# Designing a nanobody against phosphoheptose isomerase: a mutation-by-mutation review

The target is phosphoheptose isomerase, a bacterial enzyme that helps make the heptose sugars of the outer cell envelope. The binder is a nanobody, numbered here sequentially along its chain.

Target sequence: MTDFNSLIIGELLEAQQTLEKFLSDESTIKSIEAAADLLVDSFKNEGKVMSCGNGGSHCDAMHFAEELTGRYRNDRPSIGAIAISDPSHISCVSNDYGFEYIFSRYLQGVGRKGDVLFALSTSGNSQNIINAIEVAKDKGIKVIALTGKDGGKMAGLADIEIRVPHFGYADRIQEIHIKVIHIIIQLIELKLGY

Starting binder sequence: QVQLQESGGGLVQAGGSLRLSCAASGTDVSDYDTGWYRQAPGKEREFVATISIKDNTYYADSVKGRFTISRDNAKNTVYLQMNSLKPEDTAVYYCAVDDDTVGDRRYWGQGTQVTVSS

No binding was measured for this document: every structure and every effect on binding described here is computed.

The modelled site is mostly loops. One stretch, S123 to Q127 of the target, is polar. Another, K149 to K153, places the acid D150 between two lysines. A third, F167 to Y169, offers aromatic surface, and F99 and E100 lie on a nearby helix.

In the starting design, the binder's CDR1 residue D33 hydrogen-bonds to the target's N125 and forms a salt bridge with K149, which D98 in CDR3 also does. In CDR2, S52 and N56 hydrogen-bond to D150, K54 hydrogen-bonds to D150's backbone, I53 lies against K153, and Y58 touches D150 and F167. In CDR3, D100 reaches S123, N125 and S126, while its backbone pairs with that of Q127. V102 meets F99, D104 hydrogen-bonds to S126, and R106 sits near K149, positive beside positive. The framework residues F47, Y37 and W108 cover the F167 to Y169 stretch.

## 1. Positions 53, 58 and 100

This mutant combines I to T at position 53, Y to N at position 58 and D to S at position 100. Predicted binding is greatly reduced, and the working design stays as it is. The model no longer settles on a reliable placement, so the new contacts cannot be read. The mutations touch three separate contact points, at the target's K153, at D150 and F167, and at S123 to Q127. Nothing here separates their effects.

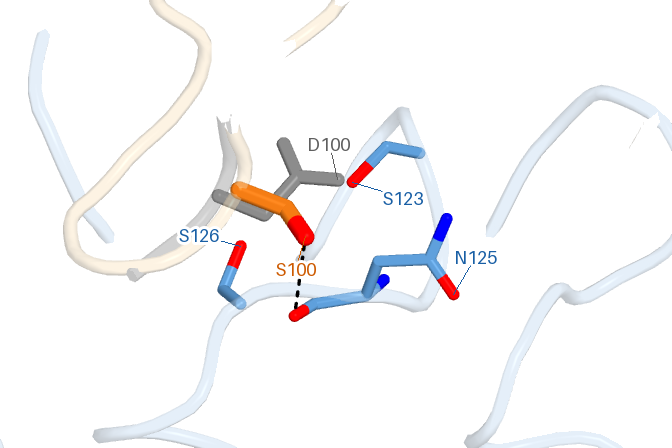
Close-up of D to S at binder position 100, with the old side chain in gray, the new one in orange and the target's S123, N125 and S126 in blue. The close-ups each come from a single predicted structure, whose polar contacts are dashed; the text goes by what most predictions agree on, which may be fewer bonds.

## 2. Positions 58 and 100

Here Y to I at position 58 joins D to E at position 100. The mutant badly underperforms the working design in silico and is set aside. Y58 had been touching the target's D150 and F167, and D100 had been bonded to S123. The acid at 100 keeps its charge and gains only length, but with no dependable pose the blame cannot be divided between the two mutations.

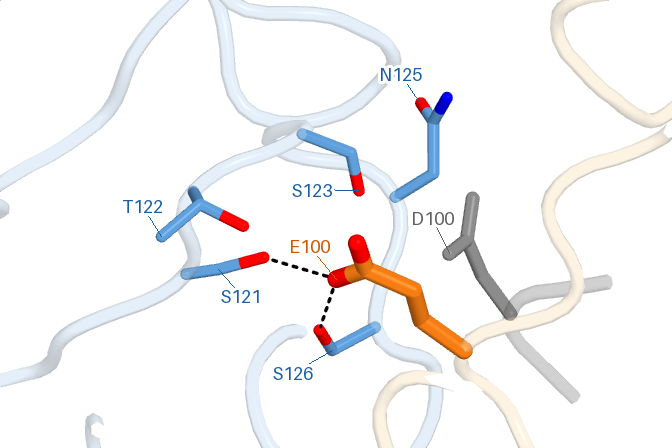
Close-up of D to E at binder position 100, with the target's S121, T122, S123, N125 and S126.

## 3. Position 58

The mutation is Y to I at position 58, on its own. It is computed to be highly unfavorable, so Y58 remains. This isolates the position: the single change is enough to cost the model its confident placement. Y58 lies over the target's D150 and F167, and a likely reason for the loss is that isoleucine brings no polar group to a spot beside a charged acid.

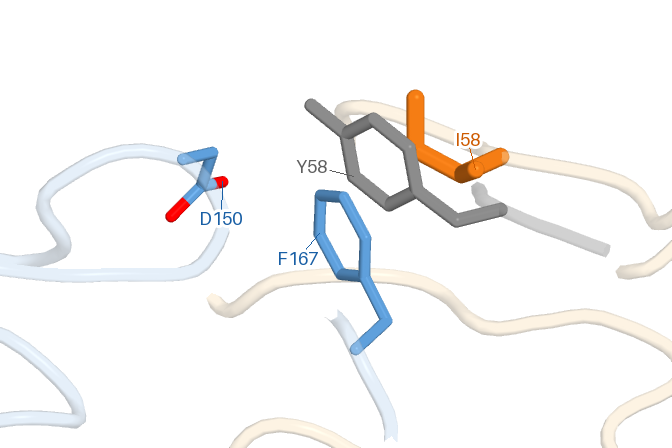
Close-up of Y to I at binder position 58, with the target's D150 and F167.

## 4. Position 58

Y to D at position 58 leaves predicted binding essentially unchanged, and the working design keeps its tyrosine. D58 still touches the target's F167 but loses contact with D150, perhaps because two acids repel. Elsewhere, the binder's R106 gains a hydrogen bond to the backbone of G168, which may offset that loss. An aromatic ring is therefore not strictly required here.

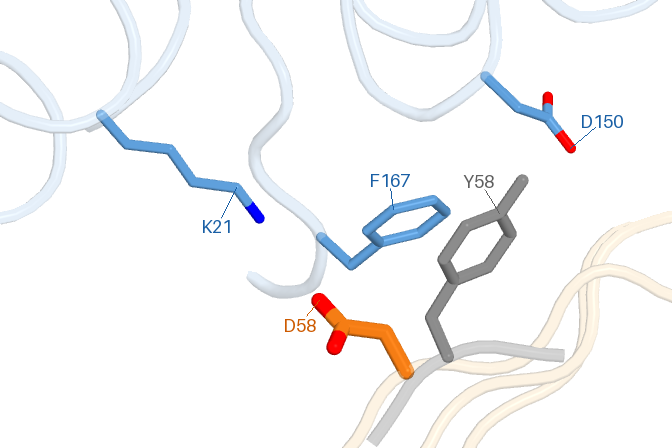
Close-up of Y to D at binder position 58, with the target's K21, D150 and F167.

## 5. Positions 58, 98 and 101

This mutant carries Y to S at position 58, D to A at position 98 and T to P at position 101. Its predicted affinity decreases sharply, and the working design is retained. D98 had formed a salt bridge with the target's K149, which alanine cannot do. T101 had only slight contact with Q127. The pose is again unreliable, and the three effects cannot be told apart.

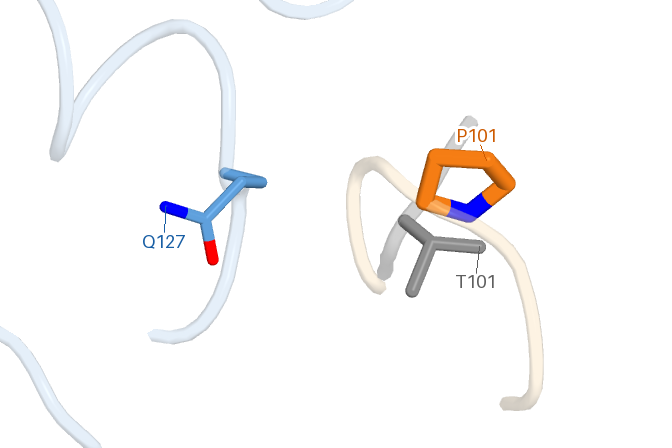
Close-up of T to P at binder position 101, with the target's Q127.

## 6. Positions 54 and 100

K to G at position 54 is paired with D to H at position 100. In silico, this mutant falls far below the working design, which carries on unaltered. Glycine removes the side chain that hydrogen-bonds to the backbone of the target's D150 and rests on G152. Histidine replaces the acid that bonded to S123. Either change could matter, and without a trustworthy pose the model does not say which does.

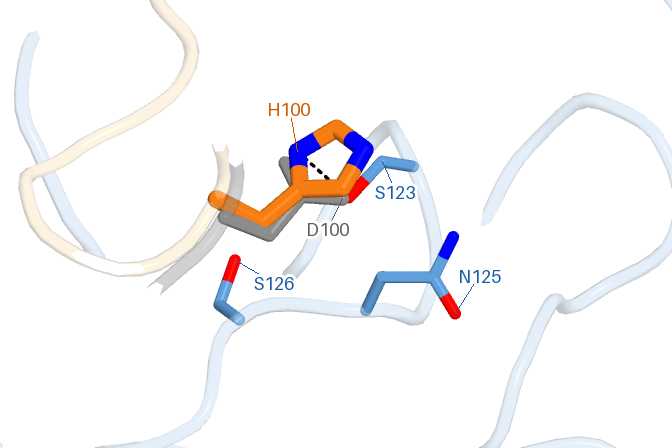
Close-up of D to H at binder position 100, with the target's S123, N125 and S126.

## 7. Positions 56, 102 and 106

The mutations are N to S at position 56, V to F at position 102 and R to E at position 106. Together they are computed to be unfavorable, and none is adopted. S56 keeps only marginal contact with the target's D150, where N56 had a hydrogen bond. F102 shifts from F99 to E100, and E106 finds no stable partner. Y58 also loses D150, and D104 loses S126. The weakened hold on D150 probably contributes, though the bundle hides each mutation's share.

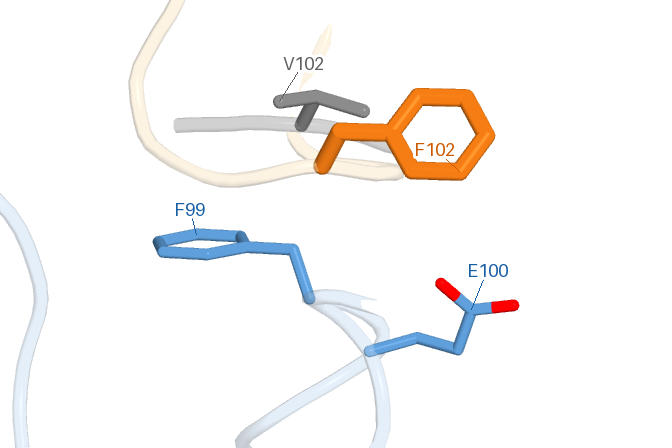
Close-up of V to F at binder position 102, with the target's F99 and E100.

## 8. Positions 53 and 54

I to Q at position 53 accompanies K to Y at position 54. The pair is predicted to bind much worse, so I53 and K54 stay. In the working design these neighbors meet the target's K153, and D150 and G152, respectively. Tyrosine lacks lysine's positive charge, which may suit the surroundings of D150, but no confident placement emerges to test that idea or to separate the two mutations.

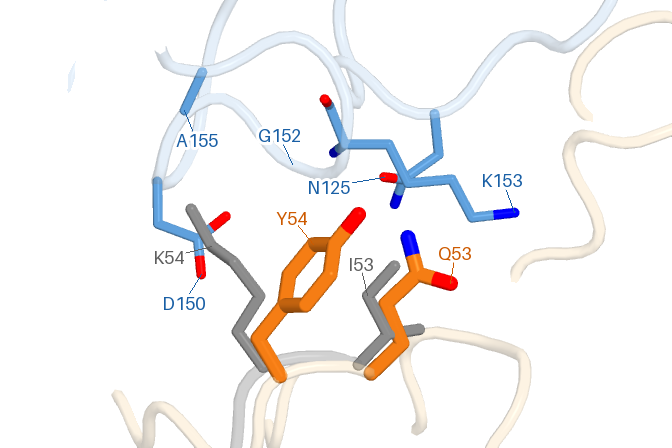
Close-up of K to Y at position 54 and I to Q at position 53, the mutant laid onto the earlier design's pose, with the target's N125, D150, G152, K153 and A155.

## 9. Positions 98, 103 and 104

This CDR3 mutant has D to G at position 98, G to P at position 103 and D to L at position 104. It underperforms in silico, and the working design does not change. All three new residues lack stable target contacts. The salt bridge from 98 to the target's K149 disappears, as does D33's, along with the hydrogen bond from 104 to S126 and the backbone pairing of D100 with Q127. Losing two acids near a lysine plausibly hurts, but the shares are unresolved.

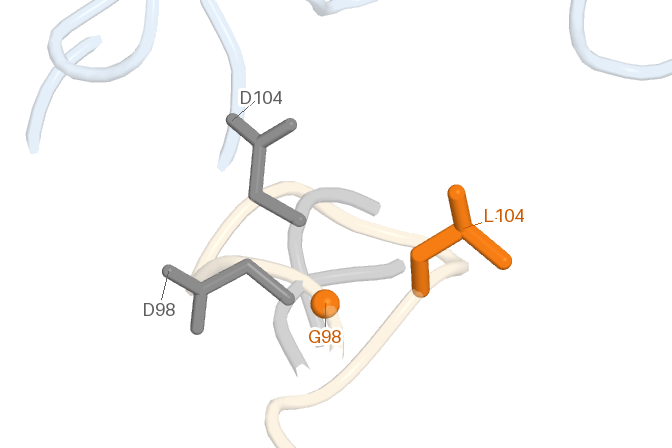
Close-up of D to L at position 104 and D to G at position 98, the old binder laid onto the new pose, with no target residue close enough to be drawn.

## 10. Position 52

With S to T at position 52 alone, predicted binding is improved, and T52 enters the working design. The hydrogen bond to the target's D150 is kept, and the side chain now also packs against that residue. Threonine's additional methyl group is the likely source of the added contact.

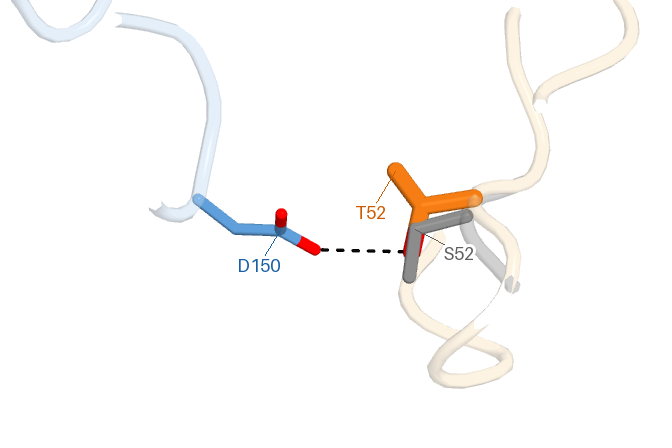
Close-up of S to T at binder position 52, with the target's D150.

## 11. Position 100

The mutation is D to R at position 100, tested on the T52 background. Predicted affinity decreases, and D100 is kept. The backbone pairing with the target's Q127 and the contact with N125 both survive, but the hydrogen bond to S123 is gone. The arginine also comes close to K153, and repulsion between the two positive charges is a reasonable explanation.

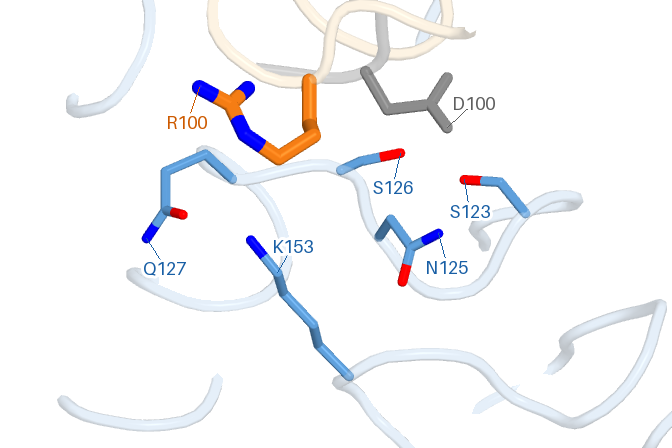
Close-up of D to R at binder position 100, with the target's S123, N125, S126, Q127 and K153.

## 12. Positions 32, 98 and 101

Y to W at position 32, D to E at position 98 and T to S at position 101 are made together. The mutant outperforms the working design in silico, and all three mutations are carried forward. E98 preserves the salt bridge with the target's K149, and S101 keeps the same slight contacts with E100 and Q127. W32 comes within marginal reach of N125 and K153, where Y32 had no stable contact. The larger aromatic surface may help, but the gain belongs to the trio.

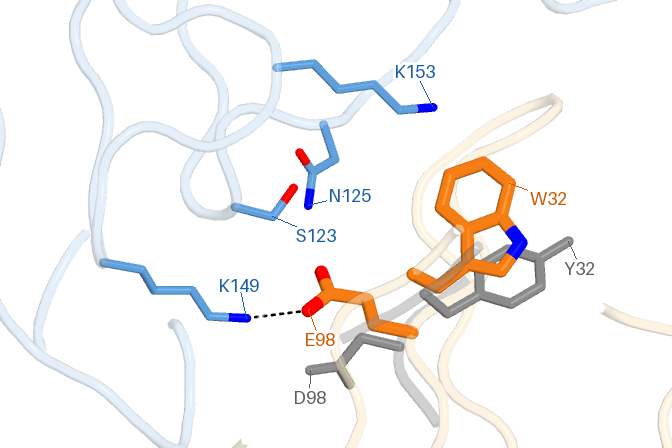
Close-up of D to E at position 98 and Y to W at position 32, with the target's S123, N125, K149 and K153.

## 13. Position 54

K to D at position 54, a lone change, is computed to be unfavorable, so the lysine stays. K54 had hydrogen-bonded to the backbone of the target's D150 and G152, and D54 makes no stable contact. Reversing the charge next to the acid D150 probably explains this. K54 also sits near the positive R163, yet that does not make an acid the better choice.

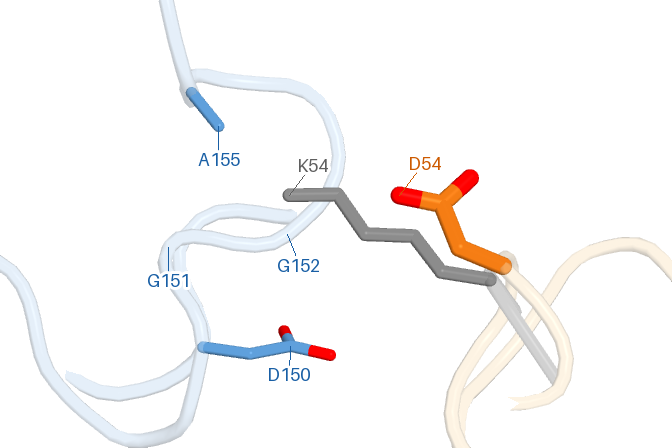
Close-up of K to D at binder position 54, with the target's D150, G151, G152 and A155.

## 14. Position 100

Now D to G at position 100 is tried by itself. Predicted affinity increases, and G100 joins the working design. The side chain's contacts with the target's S123, N125 and S126 vanish, but the backbone pairing with Q127 remains. W32 now packs on N125 and K153, and D104 picks up a hydrogen bond to S123. The smaller residue may leave room for these neighbors.

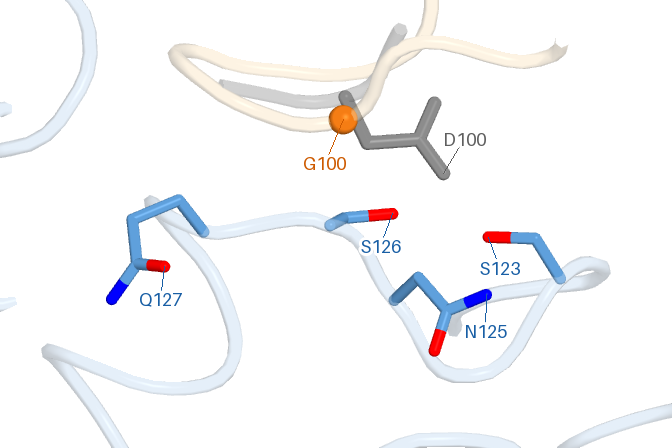
Close-up of D to G at binder position 100, with the target's S123, N125, S126 and Q127.

## 15. Positions 53 and 106

The last mutant pairs I to V at position 53 with R to L at position 106. Predicted binding is improved, and both mutations are accepted. V53 keeps its contacts with the target's G152 and K153 and adds N125, consistent with a need for a compact nonpolar side chain. L106 gives up R106's hydrogen bond to the backbone of G168 and makes no stable contact of its own. D31 gains a backbone hydrogen bond to K153. The two contributions remain unseparated.

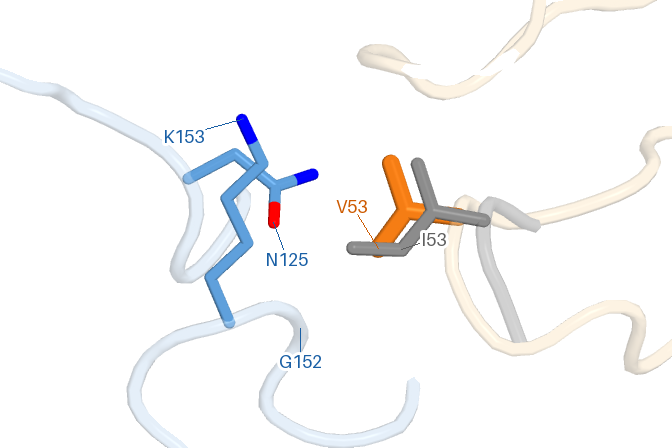
Close-up of I to V at binder position 53, with the target's N125, G152 and K153.

## The best design

The overall best is this last mutant, predicted to bind far better than the starting design. It carries W32, T52, V53, E98, G100, S101 and L106, and its modelled interface is confident.

Final binder sequence: QVQLQESGGGLVQAGGSLRLSCAASGTDVSDWDTGWYRQAPGKEREFVATITVKDNTYYADSVKGRFTISRDNAKNTVYLQMNSLKPEDTAVYYCAVEDGSVGDRLYWGQGTQVTVSS

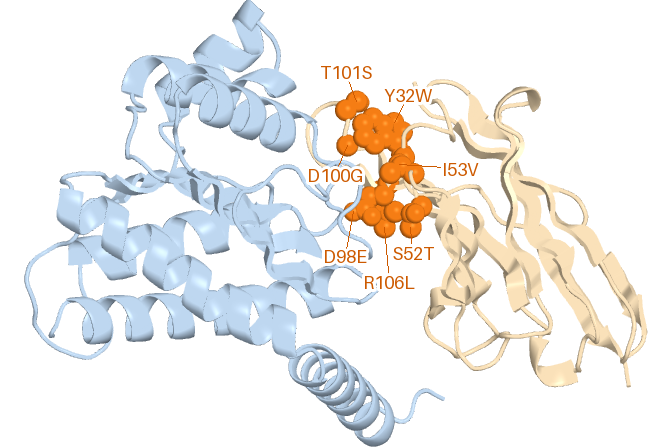
The whole final complex, with the target in pale blue, the binder in pale orange and the side chains that differ from the start as orange spheres.

## What this target wants from a binder

The predictions favor a CDR2 that grips the target's D150. Position 52 does best with threonine, which combines a hydrogen bond with packing. Position 54 favors lysine: aspartate alone is unfavorable, while glycine and tyrosine failed only in company. Position 58 accepts tyrosine or aspartate but not isoleucine. N56 is worth keeping, though serine there was tested only within a trio.

Around the target's K149, the models favor acids at 33 and 98. Glutamate at 98 belongs to a successful trio, and the mutants that lost the acid there also carried other changes. D33 itself was never mutated.

At position 100, the backbone pairing with Q127 seems to matter more than the side chain. Glycine is favored and arginine is not, so avoid adding positive charge close to K153. Near that lysine, tryptophan at 32 and valine at 53 make good contacts, but both arrived alongside other mutations. Arginine at 106 appears dispensable, with the same caution.

F47, Y37 and W108 cover the aromatic F167 to Y169 stretch throughout. They were never varied, so keeping them is a sensible default, not a tested rule.